# An antibody Fv against a Streptomyces response regulator

The binder covers a mostly helical surface, mixing charged side chains with small residues, on a response regulator transcription factor from Streptomyces. All structures and binding outcomes here come from computation, and none has been measured.

Target: VDEDAARVRLLTARERDVLVLVAEGMSNADIGARIHLGAGTVKDHVSAIFTKLRVTSRVQAALLAQRAGLLDARPQPKAGR

Starting design: VH: EVQLQQSGPVLVKPGASVKISCKASGYTFTEYNMHWVRQSNGKSLEWIGRIDPEDGGASYKHNFKDKASLTVDKSSSTAYMELHSLTSEDSAVYYCARGIPGYWGQGTTLTVSS VL: QAVVTQESALTTSPGETVTLTCRSSTGAVTTDHYANWVQEKPDHLFTGLIAGTNIRMPGVPARFSGSLIGDKAALTITGAQTEDEAIYFCALSYSGERVFGGGTKLTVL

The two are predicted to dock like this:
């Protein structure tokens, strides 16, 4: 709740962007292609994010991102009617 | 609780190969890279490389590319490092670590002597 | 090849604040270098302290903090204790490879 938001504030903007991609189910390889890093390097960055959030898995990280409202804040294209 | 248990000390002759094991427990083995580091002369640390247990993908520091081979066995949650063509300069304590700074194994002493 | 440089030795006293530094031969240390700090105590006991510049690993006492100061990464011990006597290594990331500094021997008298 408030603690979830406080944890997210520890992330840099880049780290929050990576957390969103993790929460959307992207693999480390796909994230790496998006941000121009190797998959192994991405996994180390994701692990550093886990440490900052005090979580131990991608599922836990995704749930924390959702509880903190990080996914709700993203712009979404309006599909129309 | 995260624990990394390494295989015991090894004494070998120059030219030999050795395989060091690192058994992981207390976490989901495939969620984190395993790193390998050595400490020579009780002081300097050198990063050797890392392996992703999910798919076995490994990367190495350039000077270790032909010296070390990293593998994993997902079914036993064990990482391995094989060291090739050993010389006395390879005598060191070798560590596995779940990430850097991470959680570290207890070290495996490798002595290469004639 | 990047060289990472640390003070070879520092002496402090219980209760004092001490700062260890970590310098890159390539220029200023940034958050993209992912500065990490590890502690070595006797009999090869390594403990991870700080990840990604400033994040304490679980179970690490609050007196340990990481930061960037000027062009260097820094480990600050606020209120040093006798059990903090150890060797402290930093590691910086360059294109996914890690380079360790030579370590700082901290003496607490």
């Amino acid at each position: 709740v408030d603690e979830d938001a406080a944890r997210v504030r520890l992330l840099t903007a880049r780290e929050r962007d990576v957390l969103v991609l993790v929460a959307e189910g992207m693999s480390n390889a796909d994230i790496g292609a998006r941000i121009h890093l190797g998959a192994g390097t991405v996994k180390d960055h994701v692990s550093a994010i886990f440490t900052k959030l005090r979580v131990t898995s991608r599922v836990q990280a995704a749930l924390l991102a959702q509880r903190a409202g990080l996914l709700d804040a993203r712009p979404q294209p309006k599909a129309g009617r | 609780e995260v624990q990394l248990q390494q295989s015991g000390p090894v004494l070998v002759k120059p030219g030999a190969s050795v395989k060091i094991s690192c058994k992981a427990s207390g976490y989901t083995f495939t969620e984190y890279n395993m790193h390998w580091v050595r400490q020579s002369n009780g002081k300097s640390l050198e990063w050797i490389g890392r392996i992703d247990p999910e798919d076995g993908g490994a990367s190495y520091k350039h000077n270790f590319k032909d010296k070390a081979s990293l593998t994993v066995d997902k079914s036993s949650s064990t990482a391995y490092m094989e060291l090739h063509s050993l010389t006395s300069e390879d005598s060191a304590v070798y560590y596995c670590a779940r990430g850097i700074p991470g959680y570290w194994g207890q070290g495996t002493t490798l002595t290469v002597s004639s | 090849q990047a060289v990472v440089t640390q003070e070879s030795a520092l002496t402090t006293s219980p209760g004092e604040t001490v700062t260890l530094t970590c310098r890159s031969s390539t220029g200023a240390v940034t958050t993209d270098h992912y500065a990490n700090w590890v502690q070595e105590k006797p009999d090869h006991l390594f403990t991870g302290l700080i990840a990604g510049t400033n994040i304490r690993m679980p179970g690490v006492p609050a007196r340990f903090s990481g930061s960037l100061i000027g062009d260097k990464a820094a480990l600050t011990i606020t209120g040093a204790q006798t059990e903090d006597e150890a060797i402290y290594f930093c590691a910086l990331s360059y294109s996914g490879e890690r380079v360790f500094g030579g370590g700082t021997k901290l003496t607490v008298l």

H: and L: mark the binder's heavy and light chains, and residues without a prefix belong to the target. Numbering is sequential along each chain, with no antibody scheme applied. Each trial is compared with the reference, the best design up to that point.

## 1. H:Glu31Asp

Judged against the reference, H:Glu31Asp confers diminished predicted binding. The glutamate in CDR-H1 rests against Ser57. Aspartate keeps the charge with one methylene less, so lost reach may be the cause, but it cannot be placed reliably enough to tell. Glutamate stays.

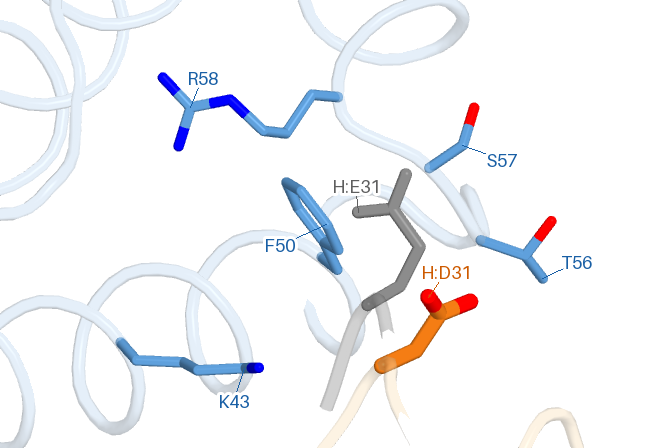
H:Glu31Asp near Lys43, Phe50, Thr56, Ser57 and Arg58, with the old side chain gray, the new one orange and target residues blue. Each close-up shows one of several predicted models, with close polar atoms joined by dashes; the text goes by what most predictions agree on, which may be fewer bonds.

## 2. H:Tyr32Lys/H:Asn33Met/L:Gly52Tyr

Predicted binding with H:Tyr32Lys/H:Asn33Met/L:Gly52Tyr worsens. In CDR-H1, H:Tyr32 lies against Ser47 and Phe50 and hydrogen-bonds to the Thr56 backbone. H:Asn33 leans on Lys43 and hydrogen-bonds to Asp44 and the Gly40 backbone, while L:Gly52 in CDR-L2 only grazes Lys52.

None of the replacements has a dependable modelled position. Methionine cannot reproduce the amide's hydrogen bonds, but this trial cannot assign the loss to any one swap. All are dropped.

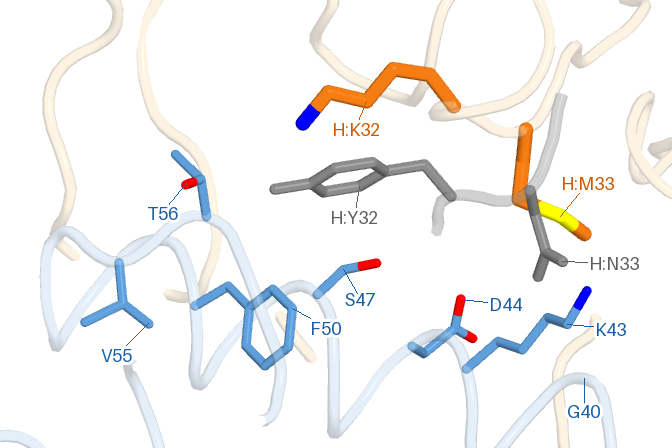
H:Tyr32Lys and H:Asn33Met with Gly40, Lys43, Asp44, Ser47, Phe50, Val55 and Thr56.

## 3. H:Thr30Pro

H:Thr30Pro is predicted to leave the interaction with the target essentially alone. This CDR-H1 residue hydrogen-bonds to Lys43 through its backbone, and proline keeps that bond, which probably explains the tolerance. The reference retains threonine.

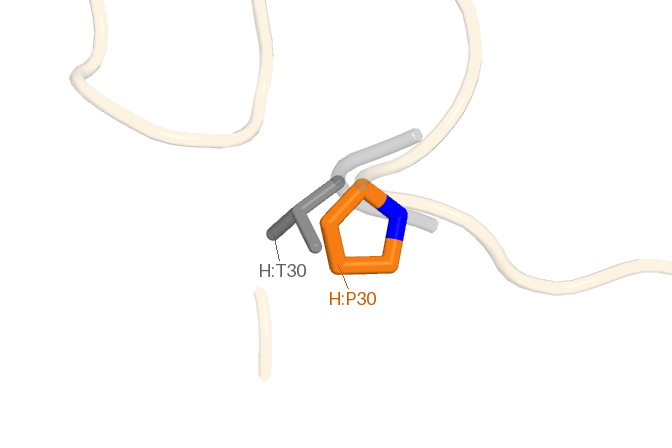
Close-up of H:Thr30Pro, with no target residue near enough to draw.

## 4. L:Ile55Glu

The calculations indicate that L:Ile55Glu is about neutral toward complex formation. The isoleucine in CDR-L2 sits against Lys52. Glutamate could in principle trade that nonpolar contact for charge attraction, but its placement is uncertain and no salt bridge can be claimed. The swap is not kept.

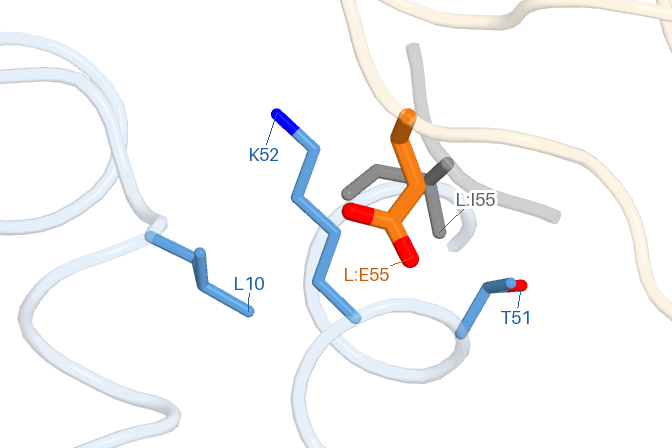
L:Ile55Glu beside Leu10, Thr51 and Lys52.

## 5. H:Asn33Ser

Swapping in H:Asn33Ser is expected to leave the Fv a weaker binder. The asparagine links the Gly40 backbone and Asp44 by hydrogen bonds while touching Lys43. Serine's position is unresolved, but a short hydroxyl side chain is unlikely to span the same partners. Asparagine remains.

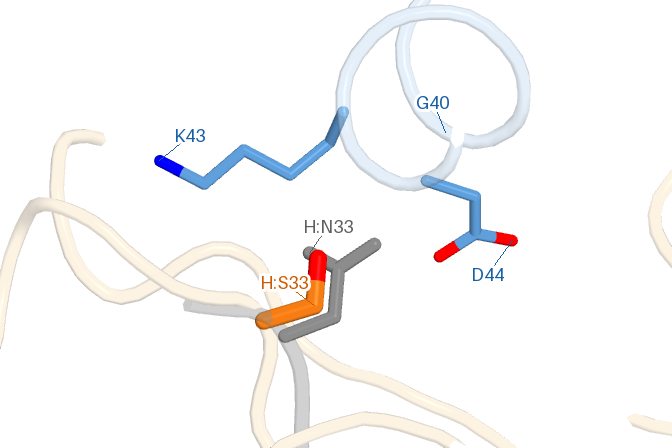
H:Asn33Ser facing Gly40, Lys43 and Asp44.

## 6. H:Tyr32Lys

If H:Tyr32Lys is made alone, predicted binding is poorer. The tyrosine's contacts with Ser47, Phe50 and the Thr56 backbone give way to a lysine with no trustworthy pose. A positive charge near Lys43 may be unwelcome.

This swap could account for some of the loss in trial 2, though that does not clear the other two. The reference is unchanged.

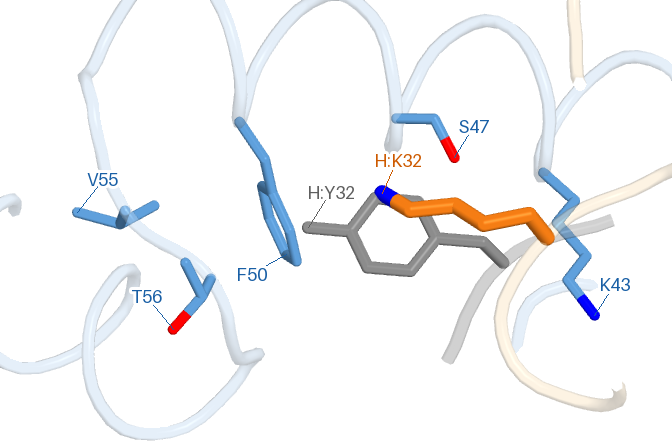
H:Tyr32Lys among Lys43, Ser47, Phe50, Val55 and Thr56.

## 7. L:Tyr34Ser

Against the reference, L:Tyr34Ser confers little change in computed binding. The CDR-L1 tyrosine rests on His45 and hydrogen-bonds to it, whereas serine makes no lasting contact with the target. The tyrosine apparently contributes less than its contacts suggest. Serine brings no gain and is set aside.

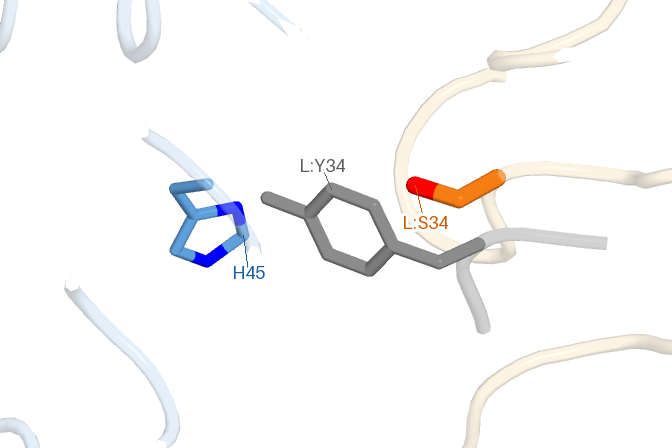
L:Tyr34Ser opposite His45.

## 8. L:Ile55Phe

Modelled binding with L:Ile55Phe improves. Where isoleucine meets only Lys52, phenylalanine lies across both Thr51 and Lys52. The broad ring plausibly covers more of the threonine methyl and the lysine's hydrocarbon stem. H:Tyr32 loses its contact with Phe50, yet the design comes out ahead and becomes the reference.

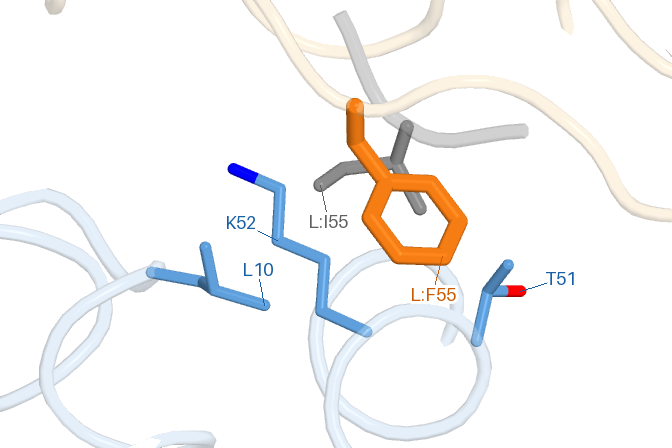
L:Ile55Phe with Leu10, Thr51 and Lys52.

## 9. L:Tyr34His/L:Gly52Asp/L:Gly96Asp

L:Tyr34His/L:Gly52Asp/L:Gly96Asp strengthens the predicted interaction. Histidine takes over the tyrosine's contact with His45. L:Asp52 turns glycine's faint touch on Lys52 into close contact and a salt bridge, although it also approaches the like-charged Glu15. In CDR-L3, where glycine only brushes Thr41, L:Asp96 hydrogen-bonds to Thr41 and the Gly38 backbone. Elsewhere, H:Glu31 gains contact with Phe50.

The new polar pairings are a plausible source of the gain, but no swap can be credited individually. All three are carried forward.

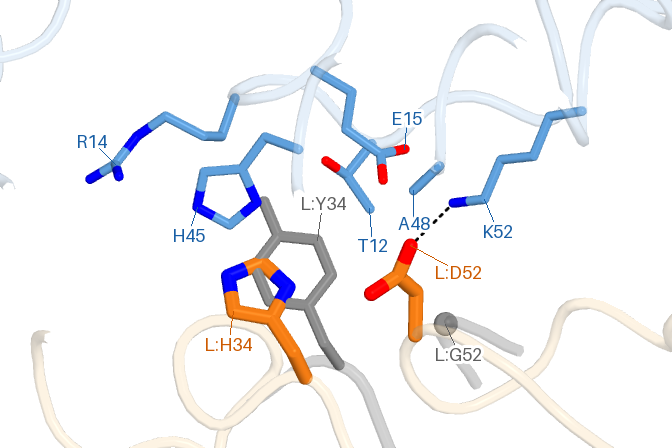
L:Tyr34His and L:Gly52Asp with Thr12, Arg14, Glu15, His45, Ala48 and Lys52.

## 10. L:Asp52Trp

In the calculations, L:Asp52Trp disfavors complex formation. Tryptophan spreads over Ala48, Thr51 and Lys52 and removes the like-charge pairing with Glu15. It also gives up the salt bridge to Lys52, and H:Glu31 comes away from Phe50. The charge pair seems to be worth more here than added coverage, so aspartate stays.

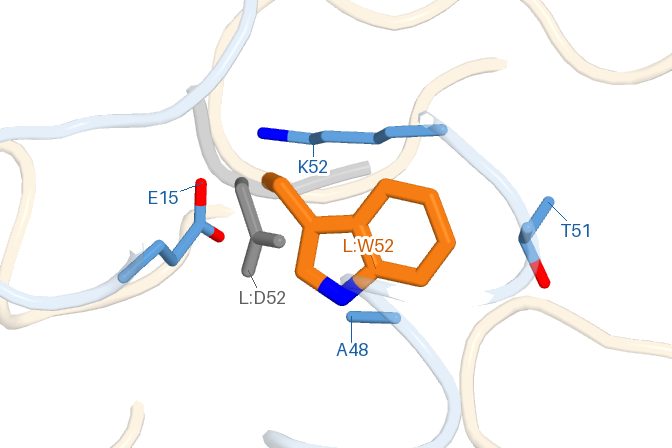
L:Asp52Trp near Glu15, Ala48, Thr51 and Lys52.

## 11. H:Tyr32Ser

Swapping in H:Tyr32Ser gives a stronger predicted binder. In the current reference the tyrosine lies against Ser47 and Phe50. Serine only skims Lys43 and Ser47, and the H:Glu31 contact with Phe50 disappears too.

The contacts do not explain the gain. A small, neutral residue may let the loop settle in a way that neither tyrosine nor lysine allows, although lysine was tried in an earlier background. This design becomes the reference.

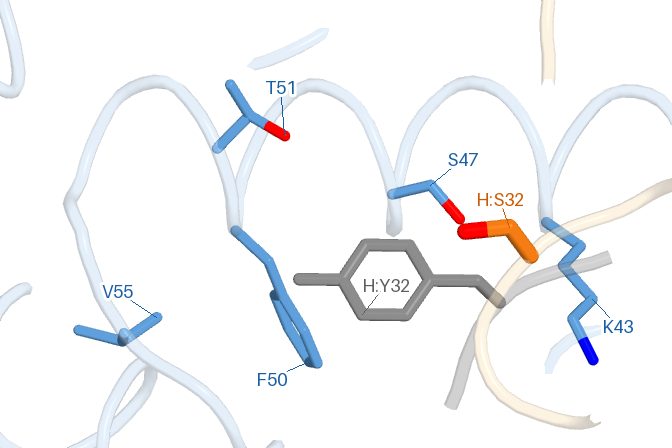
H:Tyr32Ser among Lys43, Ser47, Phe50, Thr51 and Val55.

## 12. L:Phe55Asp

With L:Phe55Asp, predicted binding is far poorer. The phenylalanine by now covers Leu10 as well as Thr51 and Lys52. Aspartate forms a salt bridge with Lys52 but abandons Leu10 and Thr51, and L:Asp52 loses its close packing against the lysine.

Nonpolar coverage appears to matter most here, and neighboring aspartates may also compete for one positive charge. This fits trial 4, where glutamate replaced only the less effective isoleucine and L:Asp52 was absent. Phenylalanine is retained.

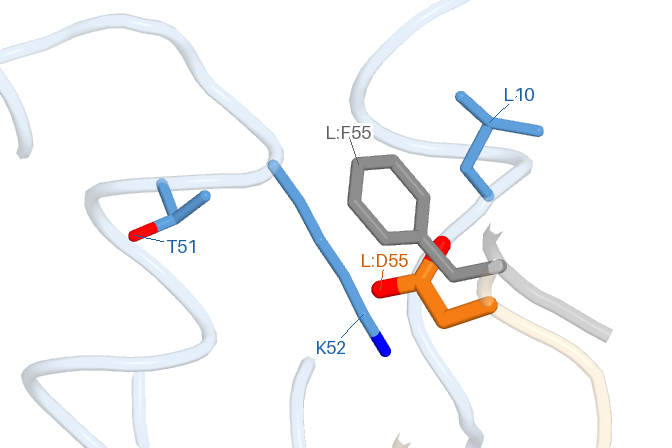
L:Phe55Asp beside Leu10, Thr51 and Lys52.

## 13. H:Ile100Glu

Relative to the reference, H:Ile100Glu confers diminished modelled binding. The CDR-H3 isoleucine has no persistent target contact, while glutamate reaches Ala48. New contacts also appear between H:Asn33 and Asp44 and between L:Thr31 and Thr12.

These additions do not account for a loss. One possibility is the cost of bringing an unpaired carboxylate against alanine, near the acidic Asp44. Isoleucine stays.

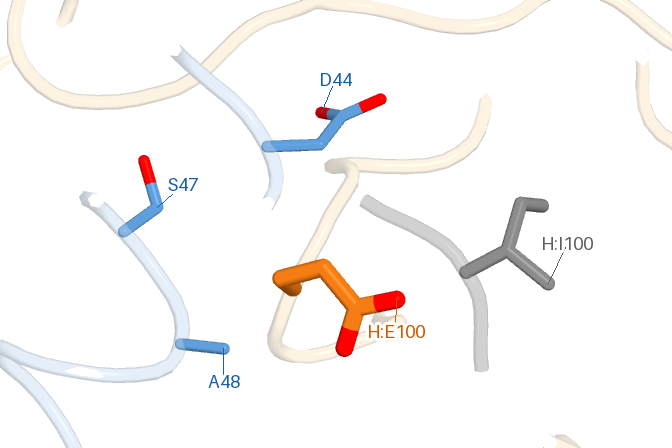
H:Ile100Glu with Asp44, Ser47 and Ala48, the old binder overlaid on the new pose.

## 14. L:Ser95Ala

Computed binding with L:Ser95Ala holds. Serine and alanine at this CDR-L3 position both make only glancing contact with Leu37 and Thr41, so the hydroxyl seems dispensable. The reference keeps serine.

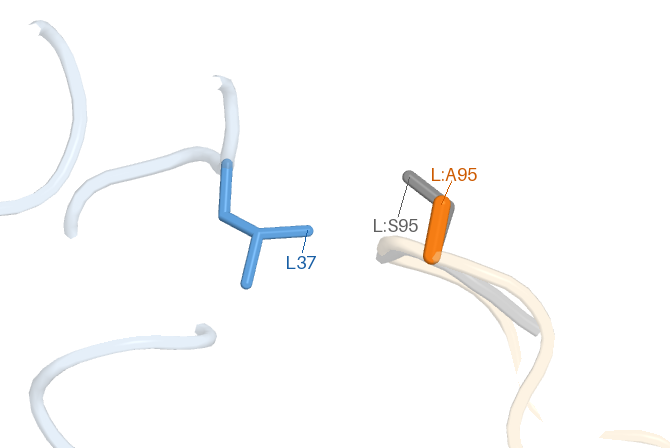
L:Ser95Ala next to Leu37.

## 15. L:Ser95Lys

L:Ser95Lys makes little difference to the predicted interaction. Despite its length and charge, lysine brushes Leu37 and Thr41 just as lightly as serine does. Together with the alanine result, this suggests a peripheral position whose side chain has room to point toward solvent. The swap is not adopted.

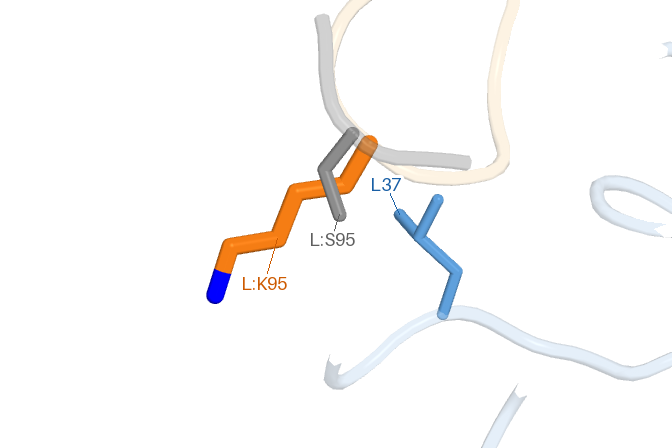
L:Ser95Lys next to Leu37.

## 16. L:Thr31Ser

The modelling finds L:Thr31Ser roughly neutral toward complex formation. The CDR-L1 threonine just reaches Thr12, and the smaller serine has no consistent contact. So slight a touch probably adds little. Threonine remains.

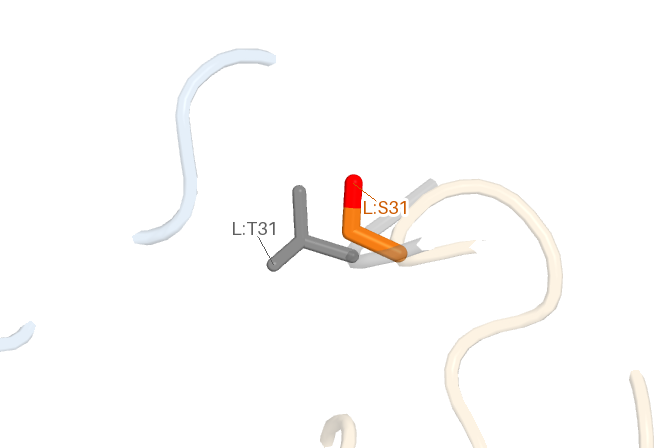
Close-up of L:Thr31Ser, with no target residue within drawing range.

## The resulting design

The best design overall comes from trial 11 and carries H:Tyr32Ser/L:Tyr34His/L:Gly52Asp/L:Ile55Phe/L:Gly96Asp. Its predicted binding is far better than that of the start, with moderate confidence in the modelled interface.

Final design: VH: EVQLQQSGPVLVKPGASVKISCKASGYTFTESNMHWVRQSNGKSLEWIGRIDPEDGGASYKHNFKDKASLTVDKSSSTAYMELHSLTSEDSAVYYCARGIPGYWGQGTTLTVSS VL: QAVVTQESALTTSPGETVTLTCRSSTGAVTTDHHANWVQEKPDHLFTGLIADTNFRMPGVPARFSGSLIGDKAALTITGAQTEDEAIYFCALSYSDERVFGGGTKLTVL

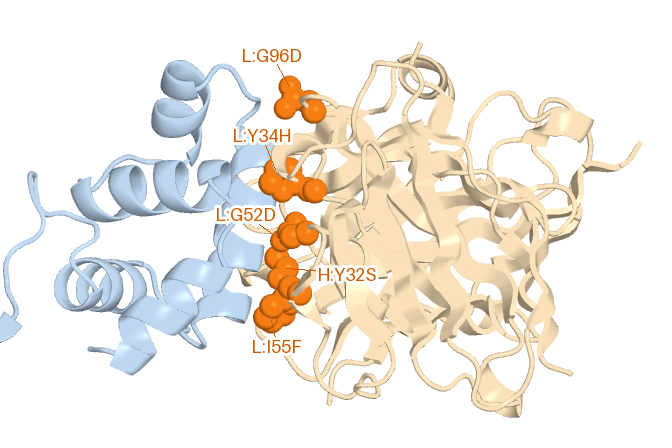
The whole final complex, with the target pale blue, the binder pale orange and side chains that differ from the start as orange spheres.

## What the target wants

The predictions favor a polar core around Gly40, Lys43 and Asp44. Asp44 forms salt bridges with H:Arg50 and L:Arg98 and hydrogen bonds with H:Asn33 and H:His35. Lys43 pairs with H:Asp52 and the H:Thr30 backbone. The asparagine is preferred over serine, while the arginines, H:His35 and H:Asp52 are supported by their contacts alone, having never been varied.

Around Lys52, the models favor an aromatic ring at L:55, covering Leu10, Thr51 and the lysine's stem, and a carboxylate at L:52 to meet its charge. L:Asp96 offers hydrogen bonds to Gly38 and Thr41, and L:His34 lies against Thr12 and His45, but neither swap was tested alone. In CDR-H1, the preference is for glutamate at H:31 and a small, neutral serine at H:32. H:30, L:31 and L:95 tolerate the swaps tried.

The predictions argue against lysine at H:32, shortening H:Glu31 or H:Asn33, glutamate at H:100 and tryptophan in place of L:Asp52. Most strongly, they argue against trading the ring at L:55 for aspartate, even though that brings a salt bridge.